User: How does a small protein grip a site that combines an exposed strand edge, hydrophobic patches and scattered charges? The target is a DUF4864 domain-containing protein from Marinobacter, and the binder is a 72-residue minibinder.

Target: MLLLNTLCRQALVRTLVAVCLFSAGSSVWADGREQAVRDTILSQIEAFAIDDAEAAWSYASDAIQAQFGSPDVFISMVRQRYPAIYRATEIEFRELVPHDGFVVQTVRFKGPQGGLWDSVYTLTEQEDGWHIGGVALKQANLGI

Starting binder: SLKDKLRVFMNFFKDGLKPGDAATLGYEDEEGARVVFEIFVEDDVVPKLLFASTEEAAEAFLKAFDEVAAEQ

Co-folded model of the target and the binder:
């Protein structure tokens, strides 16, 4: 019990949140959809970090897969165009916004050069889980 | 819809584009036709339609793009 402050033992806290049926607040989201979307994005980013091209590619939508044709072409594109995602050093999930037929997840990244980047992901739910149908990435403003 | 997805991306970039900014968007319509659209900024990079499975899908994409752009 020396590690109570380390957040390693949050089972009791999660149980209380489940019983209380979501009162709006920080970290009080529906565990199913929000968790599944975050897990999909995290799993793809982890695949990038270990250069597991097959795993990274498996989370992309059918349209993206058809365009790039193979896992190796896909991960090469990500390496070149999305370095702040490909080698993210920090990941902050922000809002999840549902739309008709897809969801939008906003994520902030710290890139390998220390810069901050804002992104939006579009995801669709399919029979085998969530798939990433689009990503936009921009420099977060401001060197203040 | 395609326009809804394009609004998300265009609103995201409404303050302009900077070097290193990028986007990749795939879309599949109800008939299974596919479009992939991208932006990548190193110099003056114009948004590109990378792929469309049919000429009709390309035309529908370009129409939707122009309509959303006119809303800005």
């Amino acid at each position: 019990m020396l590690l109570l402050n380390t957040l390693c033992r949050q089972a009791l806290v999660r149980t209380l949140v489940a019983v209380c049926l979501f009162s709006a607040g920080s970290s009080v989201w529906a565990d199913g959809r929000e968790q599944a979307v975050r897990d999909t994005i995290l799993s793809q980013i982890e695949a990038f970090a270990i250069d597991d091209a097959e795993a990274a590619w498996s989370y992309a939508s059918d349209a993206i897969q058809a365009q790039f044709g193979s896992p190796d072409v896909f991960i090469s594109m990500v390496r070149q165009r999305y370095p702040a995602i490909y080698r993210a050093t920090e990941i902050e999930f922000r809002e999840l916004v549902p739309h008709d037929g897809f969801v939008v997840q906003t994520v902030r990244f710290k890139g390998p050069q220390g810069g901050l980047w804002d992104s939006v992901y579009t995801l669709t739910e399919q029979e085998d889980g969530w798939h990433i149908g689009g990503v936009a990435l921009k420099q977060a403003n401001l060197g203040i | 819809s395609l326009k809804d997805k394009l609004r998300v991306f265009m609103n995201f970039f409404k303050d302009g584009l900077k070097p290193g900014d990028a986007a990749t968007l795939g879309y599949e319509d109800e008939e299974g036709a596919r479009v992939v659209f991208e932006i990548f900024v190193e110099d003056d990079v114009v948004p590109k339609l990378l792929f469309a499975s049919t000429e009709e899908a390309a035309e529908a994409f370009l129409k939707a793009f122009d309509e959303v752009a006119a809303e800005q």

Advisor: It has to satisfy backbone hydrogen bonds and cover nonpolar surface without stranding a charge. Here the binder's first strand pairs with target Gly133, Val135 and Leu137, its first helix lies across the target's sheet, and its other strands face the target's helices. All structures, and all gains or losses in binding, are computed rather than measured. Each mutant is compared with the template, the best design so far.

User: Binder Phe9, in the first helix, rests on target Gly134, Val135 and Ala136, while binder Glu38, in the second strand, forms a salt bridge with target Arg81. Is binding stronger or weaker with Phe9→Leu and Glu38→Arg?

Advisor: Neither; it is predicted to be about equal, so the template stays. Leu9 only grazes Ala136, and Arg38 puts a positive charge near Arg81. Binder Phe40 gains contact with target Tyr82, but the contacts do not clearly explain the tolerance.

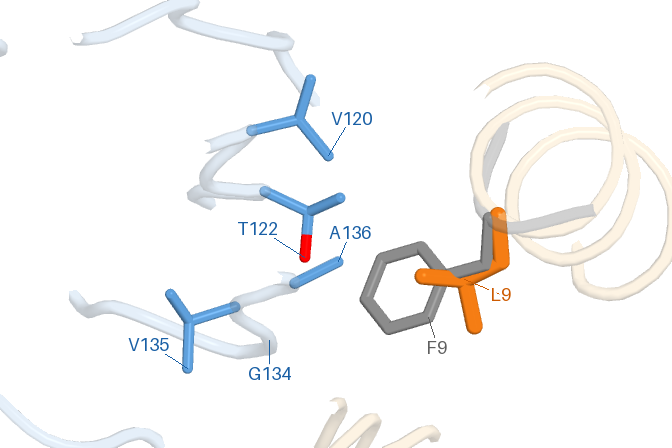
Phe9→Leu near target Gly134, Val135 and Ala136, with the old side chain gray, the new one orange and target residues blue. Each close-up shows one of several predicted models, with close polar atoms joined by dashes; the discussion ignores those that don't recur across predictions.

User: Binder Lys5, in the first helix, lies against target Phe102. What happens to affinity with Lys5→Gln plus Glu38→Gln, at the position that pairs with Arg81?

Advisor: Predicted affinity rises, and this becomes the template. Gln5 still meets Phe102, Gln38 brushes target Phe68 and Met77, and binder Glu42 takes over the salt bridge to Arg81. Neutral amides may suit these partly nonpolar surroundings, though neither mutation can be credited alone.

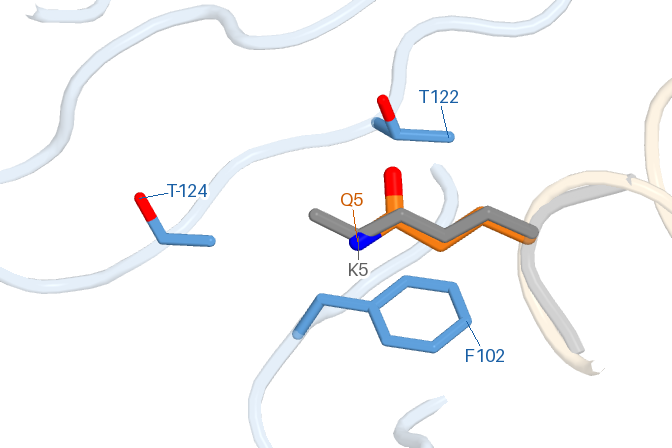
Lys5→Gln beside target Phe102, Thr122 and Thr124.

User: The binder's loop residue Asp21 touches target Lys138 and hydrogen-bonds to the backbone of Gln139. Does Asp21→Asn bind more tightly?

Advisor: No, predicted binding is essentially unchanged, and Asp21 stays. Asn21 also touches Lys138 and hydrogen-bonds to Gln139, suggesting that the negative charge is dispensable.

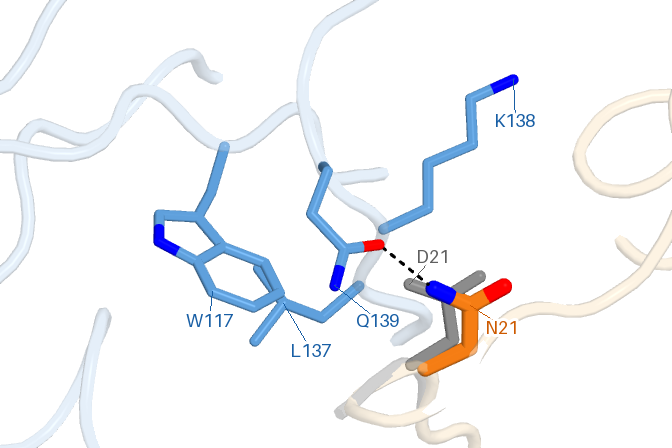
Asp21→Asn near target Lys138 and Gln139.

User: Binder Ala23, in the pairing strand, contacts target Ala136 and hydrogen-bonds through its backbone to Tyr82. Does Ala23→Gly make a better or a worse binder?

Advisor: A better one, by prediction, and it becomes the template. Gly23 keeps the Tyr82 bond but gives up the Ala136 contact. Elsewhere, binder Arg34 forms a salt bridge with target Asp62, and binder Leu50 reaches target Phe68. Removing the methyl may let the surfaces settle together more comfortably.

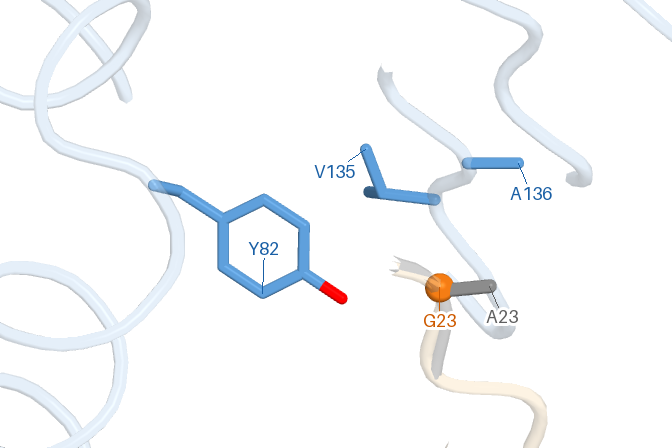
Ala23→Gly beside target Tyr82, Val135 and Ala136.

User: Binder Gln38 now lightly touches target Phe68, Met77 and Arg81. Is Gln38→Arg stronger or weaker?

Advisor: Weaker, in the model, so Gln38 stays. Arg38 sits near Arg81, where repulsion is plausible. The earlier Arg38 mutant broke even, but it also carried Leu9 and was compared with a design containing Glu38, so the cost may depend on context.

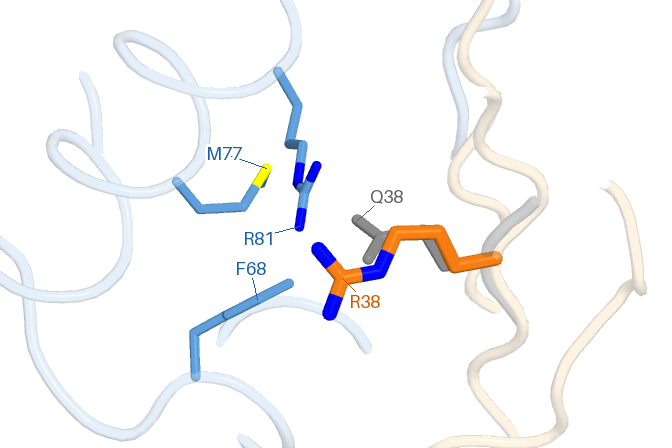
Gln38→Arg near target Phe68, Met77 and Arg81.

User: Binder Glu42, in the second strand, only skims target Arg81 in this template. What does Glu42→Gln do to affinity?

Advisor: Predicted affinity falls, and Glu42 is kept. Gln42 skims Arg81 too, so the likely loss is electrostatic attraction, which can act without close contact.

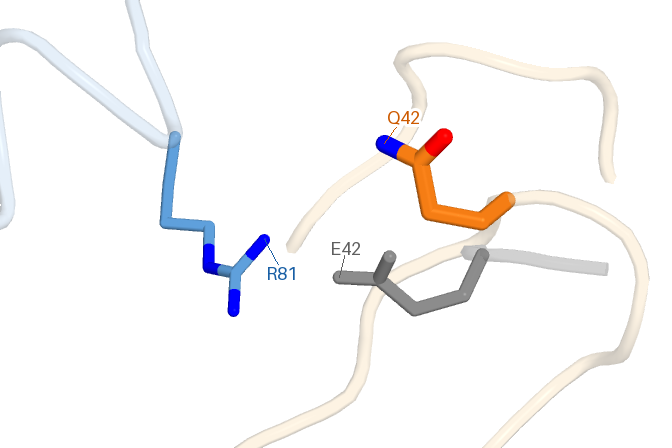
Glu42→Gln near target Arg81.

User: Binder Val8, in the first helix, sits on target Phe102 and Val104. Binder Leu25, in the pairing strand, grazes target Ile64, Thr122, Gly133 and Gly134. Do Val8→Ile and Leu25→Val together tighten binding?

Advisor: No; predicted binding is much weaker, and both are dropped. Ile8 adds a contact with target His99, while Val25 no longer reaches Thr122. The larger Ile8 could crowd the helix, or the shorter Val25 could leave a gap; the pair does not distinguish these.

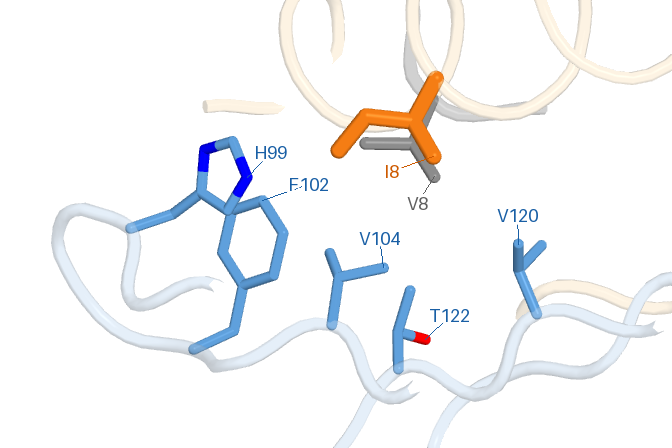
Val8→Ile beside target His99, Phe102 and Val104.

User: Binder Phe51, in the third strand, leans on target Ala66 and Gln67. Better or worse with Phe51→Gly?

Advisor: Far worse, according to the prediction, so Phe51 stays. Gly51 makes no lasting target contact, and contacts rearrange elsewhere. The ring probably both covers the target helix and supports the binder's own sheet.

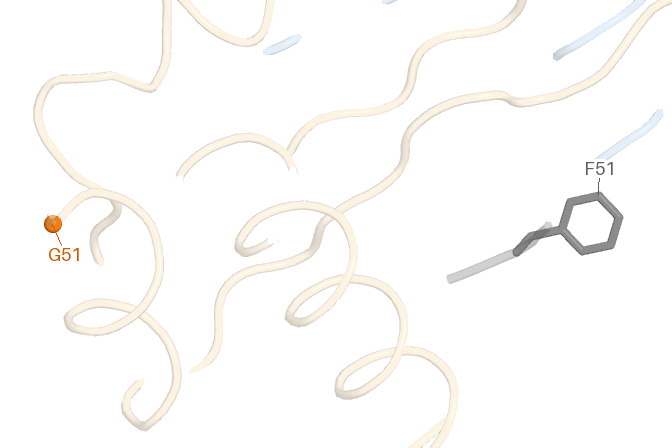
Phe51→Gly, with the old binder laid onto the new pose and no target residue close enough to draw.

User: Binder Phe13, in the first helix, contacts target Ala136 and Leu137, and Glu42 lies at the fringe of Arg81. Stronger or weaker with Phe13→Tyr and Glu42→Asp?

Advisor: Predicted binding is weaker, and neither is kept. Tyr13 adds a hydrogen bond to the Leu137 backbone and Asp42 forms a salt bridge with Arg81, but the bridge from binder Arg34 to target Asp62 disappears. New polar contacts may not repay the cost of shedding water, though either mutation could be responsible.

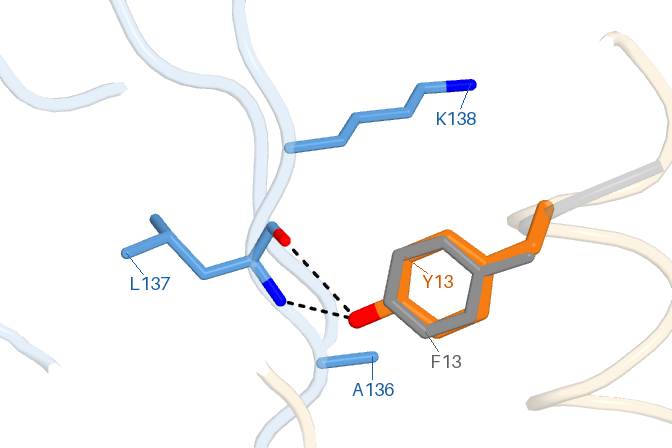
Phe13→Tyr beside target Ala136, Leu137 and Lys138.

User: Binder Gly23 offers just its backbone to target Tyr82. How does affinity respond to Gly23→Thr?

Advisor: It is predicted to fall, so Gly23 remains. Thr23 keeps the Tyr82 bond, hydrogen-bonds to the target's Val135 backbone and touches Ala136. However, binder Arg34 loses target Asp62 and binder Val36 loses target Ala63. A side chain here may act as a wedge.

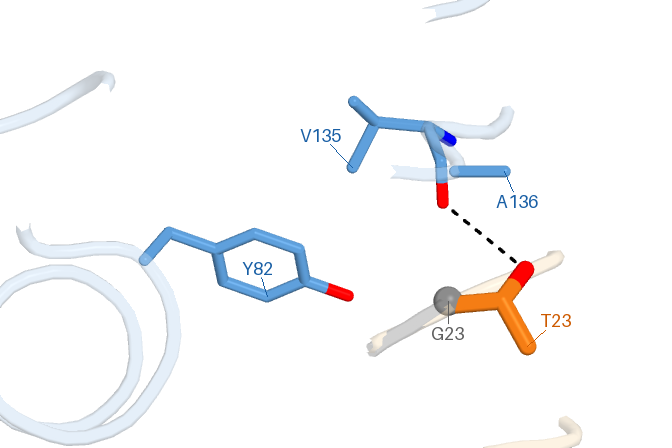
Gly23→Thr beside target Tyr82, Val135 and Ala136.

User: Binder Leu25 lightly contacts target Ile64, Thr122, Gly133 and Gly134, and binder Gly26 pairs backbone to backbone with Gly133. Is binding tighter with Leu25→Trp and Gly26→Thr?

Advisor: No; it is predicted to be far weaker, and the template stands. The binder shifts, neither new residue holds a target contact, and the binder's Lys18 and Pro19 let go of target Gln139. Added bulk probably disrupts the strand pairing, although the two effects cannot be separated.

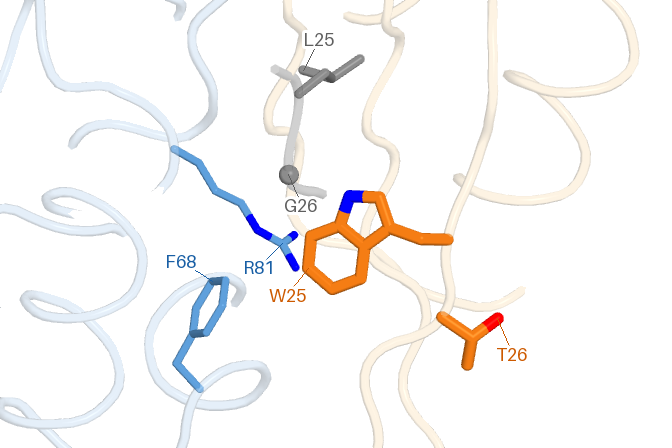
Leu25→Trp and Gly26→Thr, with the old binder laid onto the new pose and target Phe68 and Arg81 drawn.

User: Does Phe13→Arg, replacing the binder's ring on target Ala136 and Leu137, make a better or a worse binder?

Advisor: A much worse one, as modelled, so Phe13 stays. Arg13 hardly reaches either residue. A flexible, charged chain is probably a poor cover for this nonpolar spot.

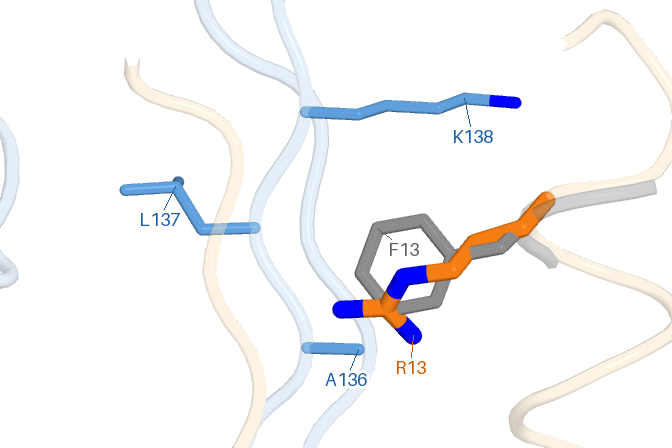
Phe13→Arg beside target Ala136, Leu137 and Lys138.

User: And Gly23→Ile, where the binder's backbone bonds to target Tyr82: stronger or weaker?

Advisor: Weaker, by prediction, and Gly23 is retained. Ile23 loses that bond and only brushes Tyr82, Val135 and Ala136. Alanine, threonine and isoleucine all trail glycine, which suggests limited room whatever the polarity.

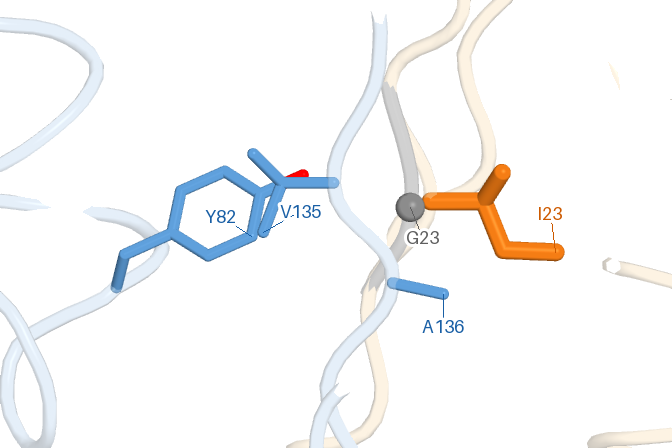
Gly23→Ile beside target Tyr82, Val135 and Ala136.

User: Binder Phe40, in the second strand, lies against target Arg81. What happens to affinity with Phe40→Gln?

Advisor: Computed affinity falls, so Phe40 stays. Gln40 still touches Arg81, but an amide cannot supply the cation–π attraction that an aromatic ring may offer arginine.

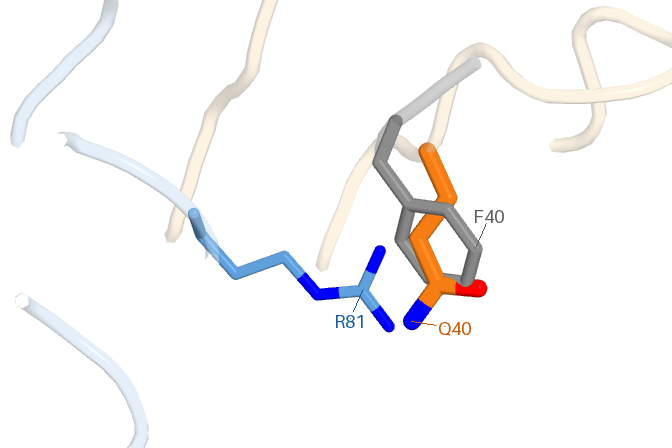
Phe40→Gln beside target Arg81.

User: Binder Val35, also in the second strand, makes glancing contact with target Ala63. Does Val35→Ile bind more tightly?

Advisor: No; predicted binding is weaker, and Val35 is kept. Ile35 touches Ala63 just as lightly. Binder Leu50 loses target Phe68, as in many other mutants, but the contacts give no clear cause.

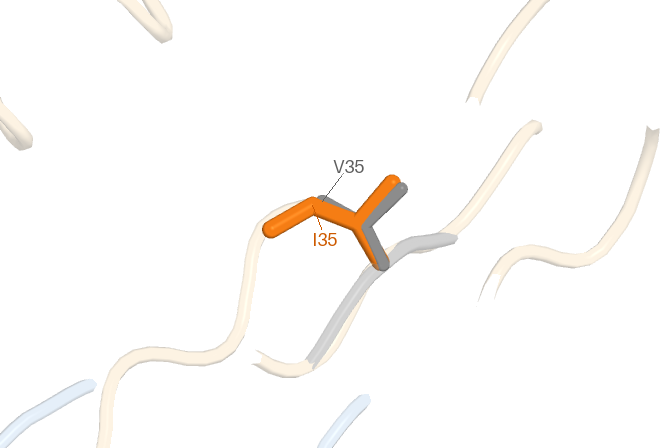
Val35→Ile, with no target residue close enough to draw.

User: Binder Pro47, in the third strand, has no consistent target contact. Better or worse with Pro47→Gln?

Advisor: Better, in the prediction, and this becomes the template. Gln47 has no consistent target contact either. Binder Gln38 now rests on target Phe68, and binder Arg34 trades target Asp62 for Ala66. The benefit is presumably indirect: replacing proline restores a backbone NH and may relax the strand.

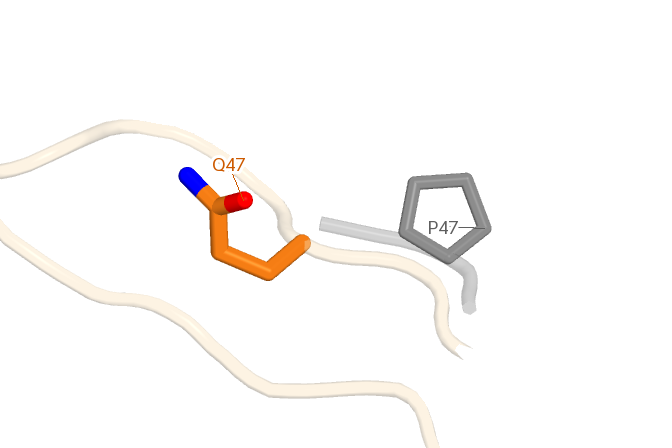
Pro47→Gln, with the old binder laid onto the new pose and no target residue close enough to draw.

User: Binder Phe51 now contacts target Gln67. Is Phe51→Tyr stronger or weaker?

Advisor: Neither; predicted binding is about equal, and Phe51 stays. Tyr51 meets Gln67 as well. Taken with the glycine mutant, this suggests that the ring's bulk matters and a hydroxyl adds little.

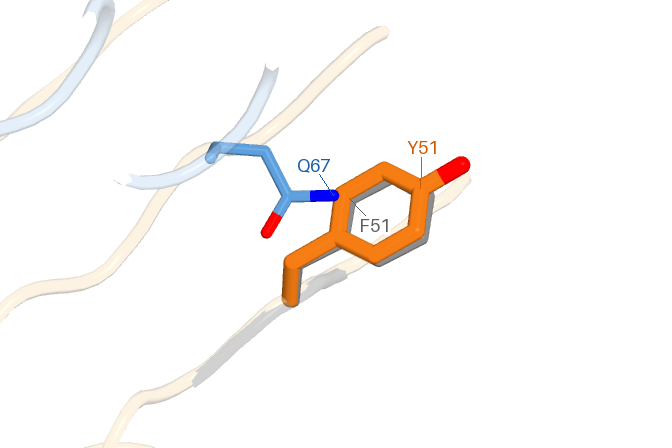
Phe51→Tyr beside target Gln67.

User: Which design is best overall?

Advisor: The one carrying Lys5→Gln, Ala23→Gly, Glu38→Gln and Pro47→Gln. It is predicted to bind far better than the starting binder, with a confidently modelled interface.

Final binder: SLKDQLRVFMNFFKDGLKPGDAGTLGYEDEEGARVVFQIFVEDDVVQKLLFASTEEAAEAFLKAFDEVAAEQ

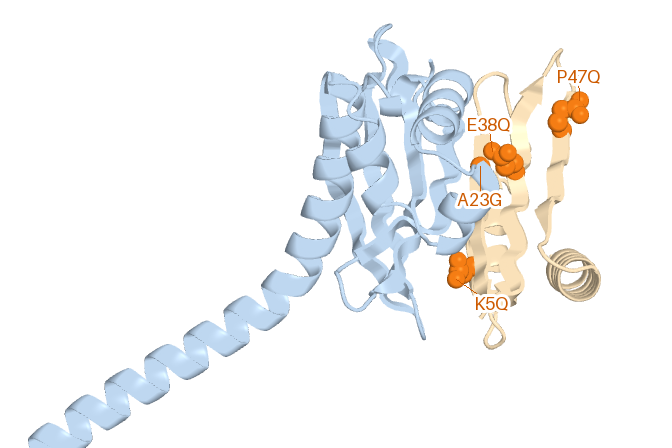
The final complex, with the target pale blue, the binder pale orange and side chains that differ from the start as orange spheres.

User: What does this target want from a binder?

Advisor: The predictions favor a closely paired strand, with binder Ala22, Thr24 and Gly26 bonded to the backbones of target Leu137, Val135 and Gly133, and glycine at binder position 23 beside target Tyr82. They favor hydrophobic cover on the target's sheet from binder Val8, Phe9, Phe12 and Phe13, although Phe12 is never varied and Leu9 is tolerated in one pair.

Against the target's helices, they favor an aromatic ring at binder position 51 by Gln67, and binder Phe40 and Glu42 by Arg81. Neutral glutamine fits binder positions 5 and 38, on evidence from a joint change, and glutamine beats proline at 47.

They disfavor side chains at binder position 23, arginine at 13 or in place of Gln38, loss of the ring at 40 or 51, and added bulk at 25 and 26 together. An extra hydrogen bond or salt bridge does not by itself ensure better predicted binding.